Scientist: The target is a Tat pathway signal sequence domain protein from Phyllobacteriaceae, possibly just one domain of it.

Target sequence: MVGSLRRLYPASTAALLALTSFSPATALAAQTQAQSAHDISVELNKLEPLGKGCRAYVVVDNATDAAYSVLKLDIVLFRPDGVIDRRIAIDLGPLPANKKDVKTFDLEATPCSQIGSMFVNDVLECKSGEQDVSDCLDRFAVSSRGPATLSK

Starting minibinder: MMTREEFEEIMRLFRRLAEEEGDIVYVFDLSVLGNPRRAREQARRAFRDYMRRFRRRQRRRGRRRRLSPAALLLAALL

Predicted starting complex, target first:
Amino acid sequence: MVGSLRRLYPASTAALLALTSFSPATALAAQTQAQSAHDISVELNKLEPLGKGCRAYVVVDNATDAAYSVLKLDIVLFRPDGVIDRRIAIDLGPLPANKKDVKTFDLEATPCSQIGSMFVNDVLECKSGEQDVSDCLDRFAVSSRGPATLSK
Amino acid sequence: MMTREEFEEIMRLFRRLAEEEGDIVYVFDLSVLGNPRRAREQARRAFRDYMRRFRRRQRRRGRRRRLSPAALLLAALL
């Protein structure tokens, strides 16, 4: 029995406990928490030359059950050297519930190469239906696929 | 002259035009709010662009379409 006792609490039993100790629920909770932090995403997907200006393509993904009728943003455009180019307002609404939309906006007389980054300076107005939504800046994430960045 | 309240009303009307058009988002330069003439001029350019697209859509569909209430109000304000 003596040699068998070492085998009865062997690494295999500790390994089975280790399997339970790495708790899939804990890892899933952490991943779920990170994914649910921003259920609305605003992605600067593409900048396309348009005459002397630039057309921006924005993919807005509302993965929530709430529709937003208004998402009006105050955006600062920075040149690649970090100098402010201008400050604009755009309204990305409406954002239907559980829907991805592609939006475009045109920047007249600003070549795409003059856009180094876009910064969401403020949320000017945010509504779901007729109701004002507070803390709306915290309700969406921003990202970019191109060389120009999008931050808040 | 254009006040901040008038500018905000104009932006709300353009949002209704954007809903009509689908994927278009209007851009307004906030740096010109201290200059009412420039602020109004940018709104007029945006409305001319809307009207150009509206007329193009009518020709493609071959149907007469009425301007929406928002478009009529913008025409009166600008």

Where do they meet?

Colleague: Mainly at two target strands, around Arg87 to Asp91 and Lys103 to Leu107. A binder loop from Asp23 to Leu30 pairs with both through backbone hydrogen bonds, with the first helix alongside. Every structure and binding outcome here is computed, not measured.

Scientist: The starting design is our template, and the first step is V25W+V27Y. Both valines pack against target Ile90 and Phe105. Is this variant predicted to out-bind the template?

Colleague: No, it falls far short, with no reliable placement on the target. Two aromatic rings probably need more room than this hydrophobic patch offers.

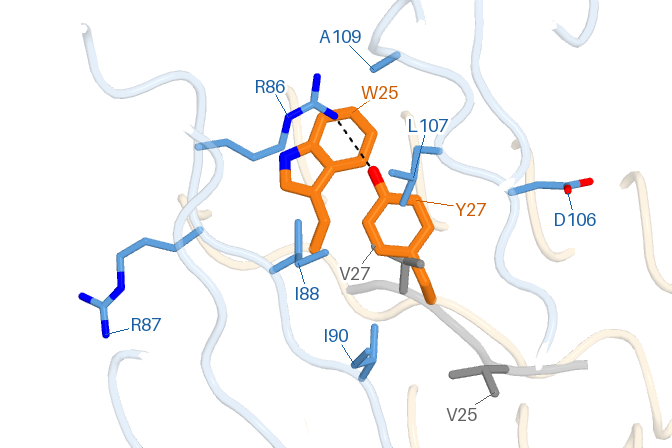
V25W+V27Y near target Ile88, Ile90 and Leu107, with old side chains gray, new ones orange and target residues blue. These views use one predicted model apiece and draw its polar contacts as dashes; only those that persist from model to model count as bonds in the text.

Scientist: Loop residue Asp29 only grazes target Arg86, Arg87 and Ile88. What happens to predicted binding with D29R?

Colleague: It deteriorates sharply, and the binder's position becomes uncertain. A positive charge beside two target arginines is probably repelled.

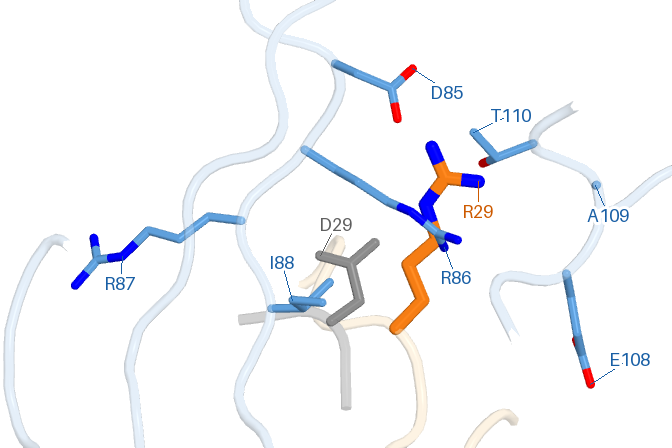
D29R near target Arg86, Arg87 and Ile88.

Scientist: Binder Phe28 makes a backbone hydrogen bond with target Ala89. Does the modelled binder attach better after F28A?

Colleague: No, far less well, with no dependable complex. Alanine can make the same bond, so the contacts don't explain it. The ring may support the binder's own shape.

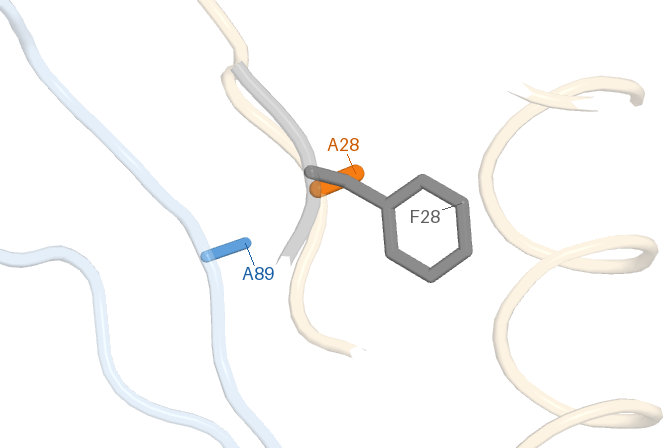
F28A beside target Ala89.

Scientist: Binder Val27 nestles among target Ile88, Ile90, Phe105 and Leu107. Can V27I beat the template in the predictions?

Colleague: No, it falls short, and its placement is doubtful. Isoleucine adds just one carbon, which suggests a tight fit here.

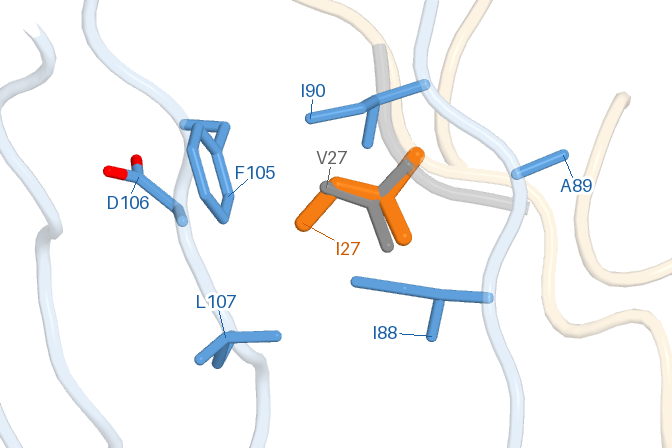
V27I among target Ile88, Ile90, Phe105 and Leu107.

Scientist: Arg15, in the first helix, forms a salt bridge with target Asp91, rests on Val70 and hydrogen-bonds to the Ser69 backbone. What is expected of R15A?

Colleague: Binding probably stays level, and the template stays. Alanine merely brushes Asp91, so the arginine's contacts seem dispensable in this design.

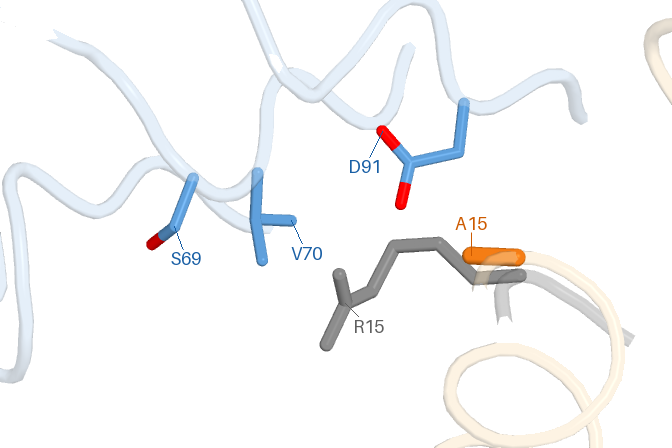
R15A near target Ser69, Val70 and Asp91.

Scientist: Next is D23Q+Y26N. The backbone of Asp23 bonds to target Thr104, while Tyr26 skims Ala89, Ile90 and Asp91. Is attachment predicted to improve?

Colleague: No, it weakens. Gln23 keeps the Thr104 bonds and Asn26 still touches only lightly, but binder Arg15 loses its bond to Ser69. These small shifts give no clear cause, and neither mutation can be singled out.

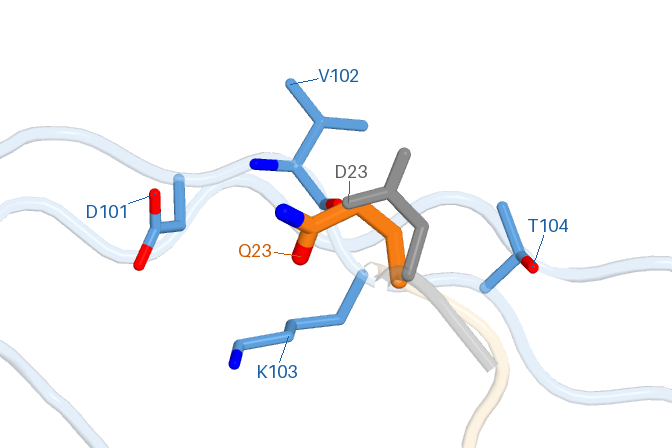
D23Q near target Lys103 and Thr104.

Scientist: Binder Leu30 packs against target Asp74, Arg87, Ile88 and Ala89, and bonds to the Arg87 backbone. Phe28 pairs with Ala89. Can F28Y+L30F out-bind the template computationally?

Colleague: No, it falls well behind, without a trustworthy arrangement. The added hydroxyl or the bulkier ring may disturb the loop's fit.

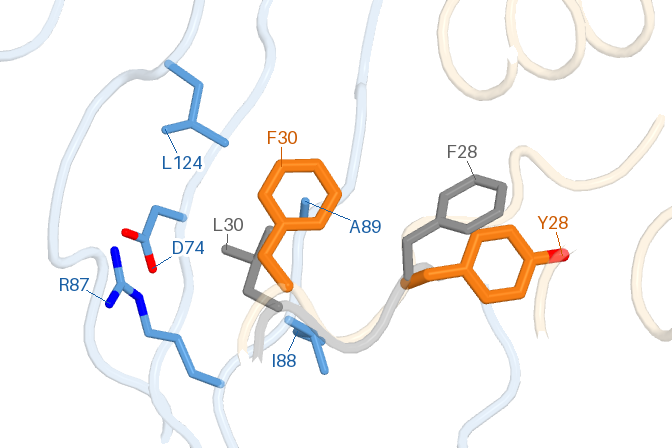
F28Y+L30F near target Asp74, Arg87 and Ala89.

Scientist: Neither Met2, at the binder's tip, nor Glu8, in the first helix, touches the target steadily. What does M2V+E8D do?

Colleague: Predicted binding improves, making this the new template. Val2 stays clear, while Asp8 forms a salt bridge with target Lys72, despite Glu125 nearby. Binder Phe7 now reaches Ala89, and Met11 reaches Ile90. The shorter acid may seat the helix more closely, though both mutations could contribute.

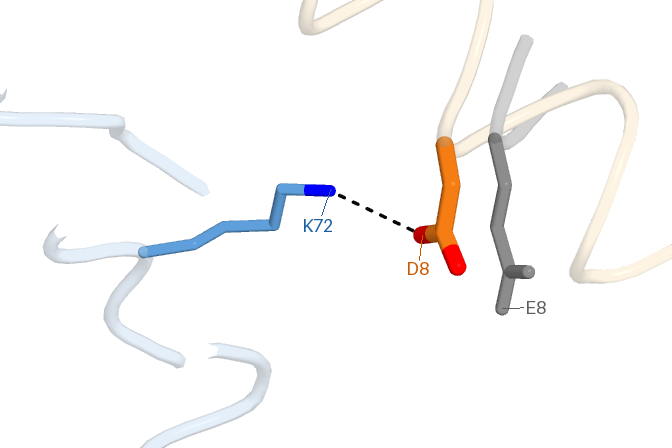
E8D beside target Lys72.

Scientist: Val27 sits in the hydrophobic patch and Leu30 against target Ile88 and Ala89. Is V27R+L30D expected to attach better?

Colleague: No, much less well, and no convincing complex emerges. Burying charges against nonpolar side chains is probably too costly.

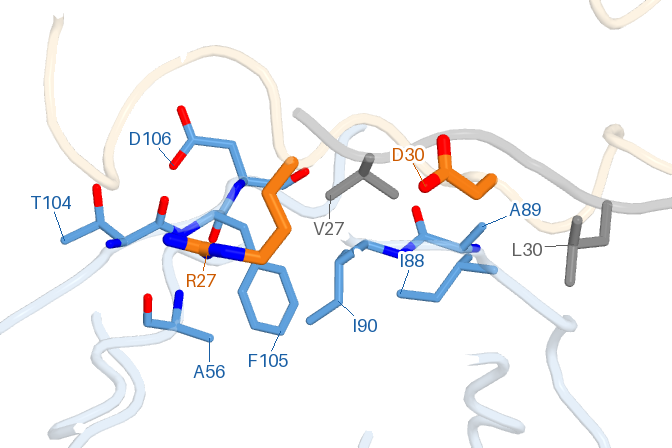
V27R+L30D near target Ile88, Ala89, Ile90 and Phe105.

Scientist: Helix residue Met11 lies on target Lys72, Ala89 and Ile90, and Val27 on the patch. Can M11L+V27L surpass the template's predicted binding?

Colleague: No, it is far weaker, with no settled position. Both remain hydrophobic, so shape is the likely problem at one or both sites.

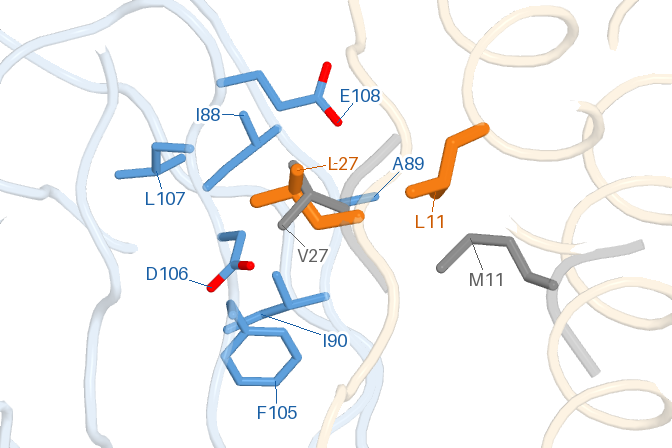
M11L+V27L near target Ile88, Ala89, Ile90 and Phe105.

Scientist: What happens with L30R alone, replacing the leucine beside target Asp74 and Arg87?

Colleague: Modelled binding deteriorates greatly, and the binder docks differently. Arg30 now pairs with target Thr104 and forms a salt bridge with Asp106, close to the like-charged Arg55. Its original seat apparently suits leucine better, and the new contacts don't compensate.

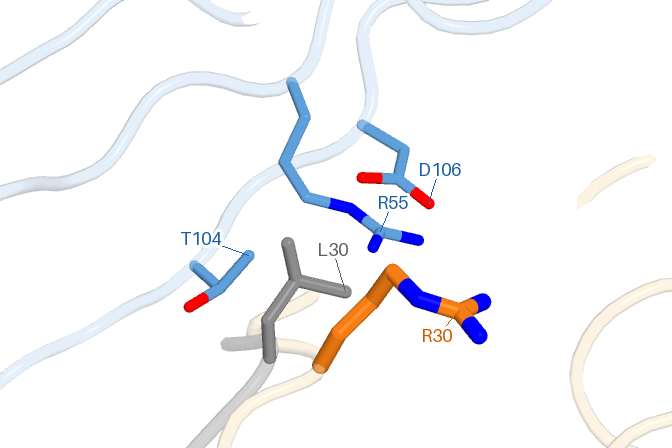
L30R with target Arg55, Thr104 and Asp106.

Scientist: Now D29Q+R45M. Asp29 lies lightly by target Arg86 and Arg87, and Arg45, in the second helix, just reaches Glu108. Is attachment stronger in the model?

Colleague: No, it is much weaker, and the docking is unreliable. Each mutation removes a charge opposite to its target neighbours, so lost attraction at either could be responsible.

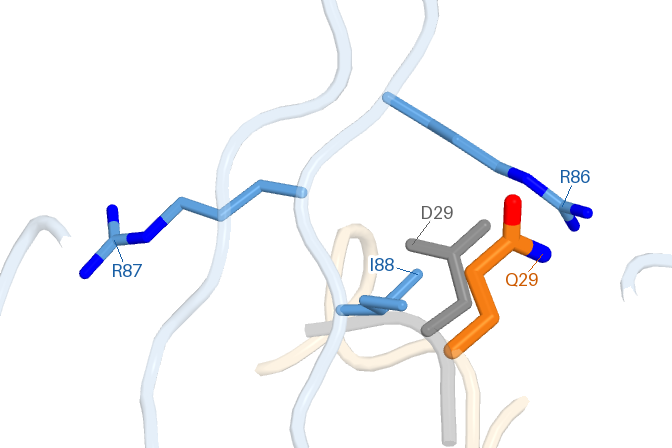
D29Q near target Arg86, Arg87 and Ile88.

Scientist: Is V27D, at the valine between target Ile88 and Phe105, predicted to out-bind the template?

Colleague: No, it falls far short and finds no clear seat. Aspartate is near valine's size, but its charge would shed water without gaining a partner.

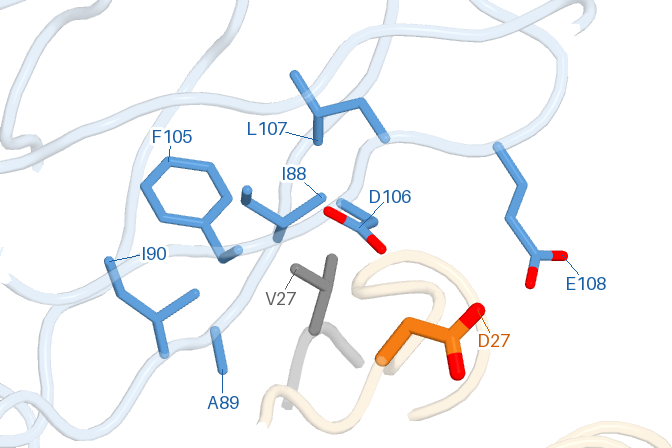
V27D among target Ile88, Ile90, Phe105 and Leu107.

Scientist: Helix residue Glu19 rests on target Pro94, and loop residue Ile24 grazes Thr104. What happens with E19R+I24V?

Colleague: Binding probably deteriorates. Both keep those contacts, but binder Phe7 leaves Ala89 and Met11 leaves Ile90. The helix seems to loosen, though either mutation could be the cause.

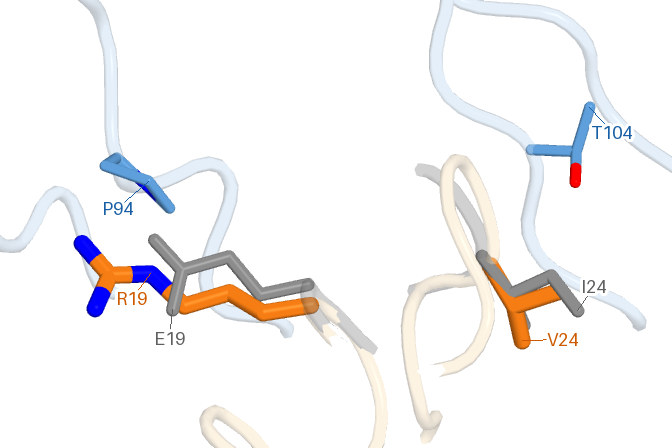
E19R+I24V near target Pro94 and Thr104.

Scientist: Binder Phe7 packs against target Ala89, while Arg15 now contacts Ser69, Asp91, Gly93 and Pro94. Does F7L+R15V attach better in the predictions?

Colleague: No, far less well, with no credible placement. Alanine was tolerated at 15 earlier, so losing arginine may not be the explanation. Losing the ring, or putting a beta-branched valine in a helix, might be.

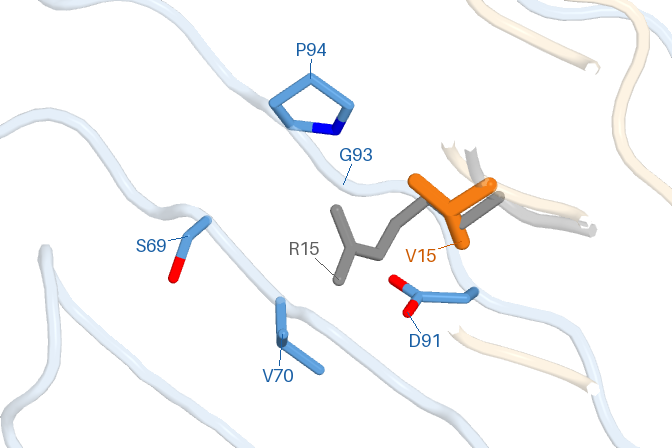
R15V near target Asp91, Gly93 and Pro94.

Scientist: Ala18, in the first helix, has no lasting target contact. Can A18G out-bind the template?

Colleague: Yes, it is predicted to, and it becomes the template. Gly18 makes no steady contact either, so the interface offers no explanation. Glycine might let the helix adjust near its end.

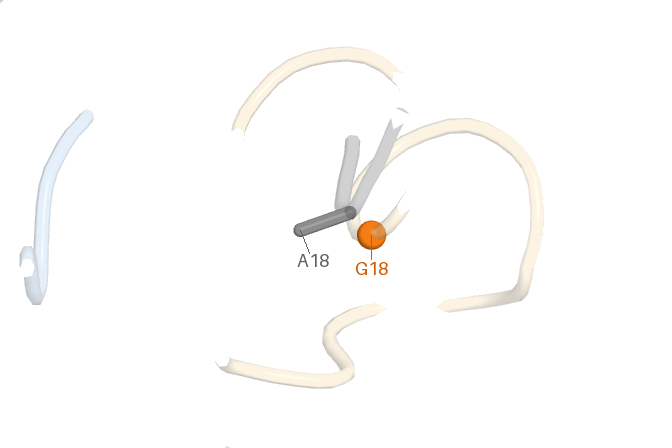
A18G, with no target residue close enough to draw.

Scientist: Asp49, in the second helix, sits near the like-charged target Glu108. What happens to computed binding with D49Y?

Colleague: It drops steeply. Tyr49 packs against target Asp106 and hydrogen-bonds to it, and Phe7 gains Lys72. But binder Val27 loses Ile90, and binder Arg53 approaches target Arg55. The ring may pull the binder off its central packing.

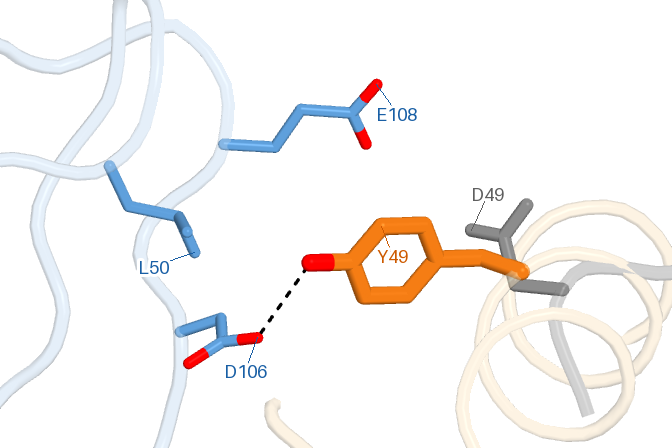
D49Y near target Asp106 and Glu108.

Scientist: Helix residue Arg16 has no steady target contact, and Glu19 leans on target Pro94. Is R16E+E19Q expected to attach better?

Colleague: Yes, it is, and it becomes the template. Glu16 stays off the target, Gln19 keeps Pro94, and Arg15 loses its Ser69 bond. No new contact explains the gain, which may come from redistributing charge along the helix.

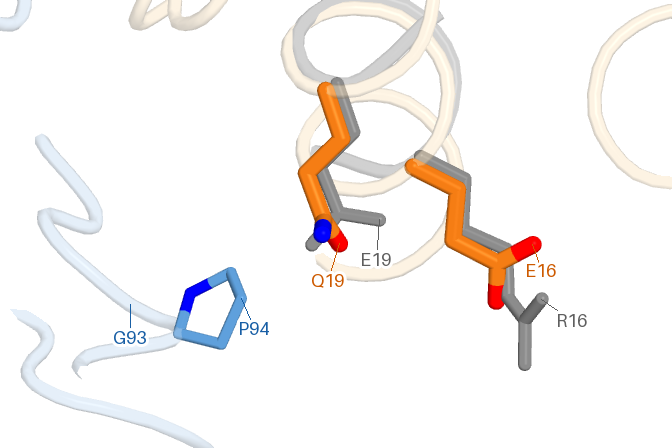
R16E+E19Q near target Gly93 and Pro94.

Scientist: Binder Arg15 still bridges to target Asp91 and packs against Gly93 and Pro94. Can R15M beat the template's predicted binding?

Colleague: No, it falls far short. Met15 packs against target Lys72, Ala89, Ile90 and Asp91, and Gln19 gains Ser69, Asp91 and Gly93. However, Asp8 loses its salt bridge and Met11 leaves Lys72 and Ala89. Methionine seems to take over Met11's spot and shift the helix, which little alanine would not do.

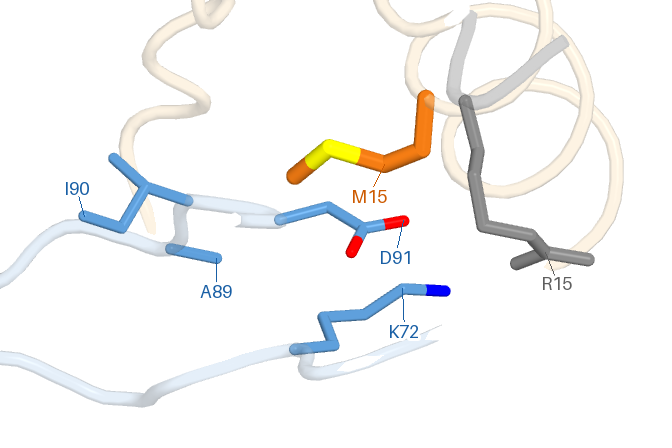
R15M with target Lys72, Ala89, Ile90 and Asp91.

Scientist: Which design is best overall?

Colleague: The one carrying M2V+E8D+R16E+A18G+E19Q. It is predicted to bind far better than the start, with a confidently modelled interface.

Final sequence: MVTREEFDEIMRLFRELGQEEGDIVYVFDLSVLGNPRRAREQARRAFRDYMRRFRRRQRRRGRRRRLSPAALLLAALL

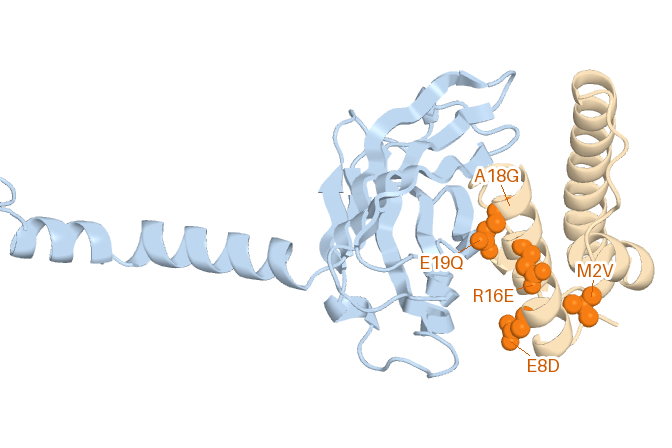
The final complex, with the target pale blue, the binder pale orange and side chains that differ from the start as orange spheres.

Scientist: What does this target want from a binder?

Colleague: The predictions favor a loop whose backbone pairs with target Thr104 through positions 23 and 25, Ala89 through 28, and Arg87 through 30. Small hydrophobic Val25 and Val27 cover the patch formed by target Ile88, Ile90, Phe105 and Leu107. Phe28 and Leu30 are best kept, as is Asp29 beside the target's arginines.

On the first helix, they favor a short acid at 8 for target Lys72, methionine at 11 over Ala89 and Ile90, and glutamine at 19 on Pro94, in a design that also has Glu16 and Gly18. Arginine at 15 pairs with target Asp91, although alanine does about as well in the starting design.

They disfavor anything larger or charged at 27, arginine at 29 or 30, methionine at 15 and tyrosine at 49. New contacts that come at the expense of the existing packing bring no predicted benefit.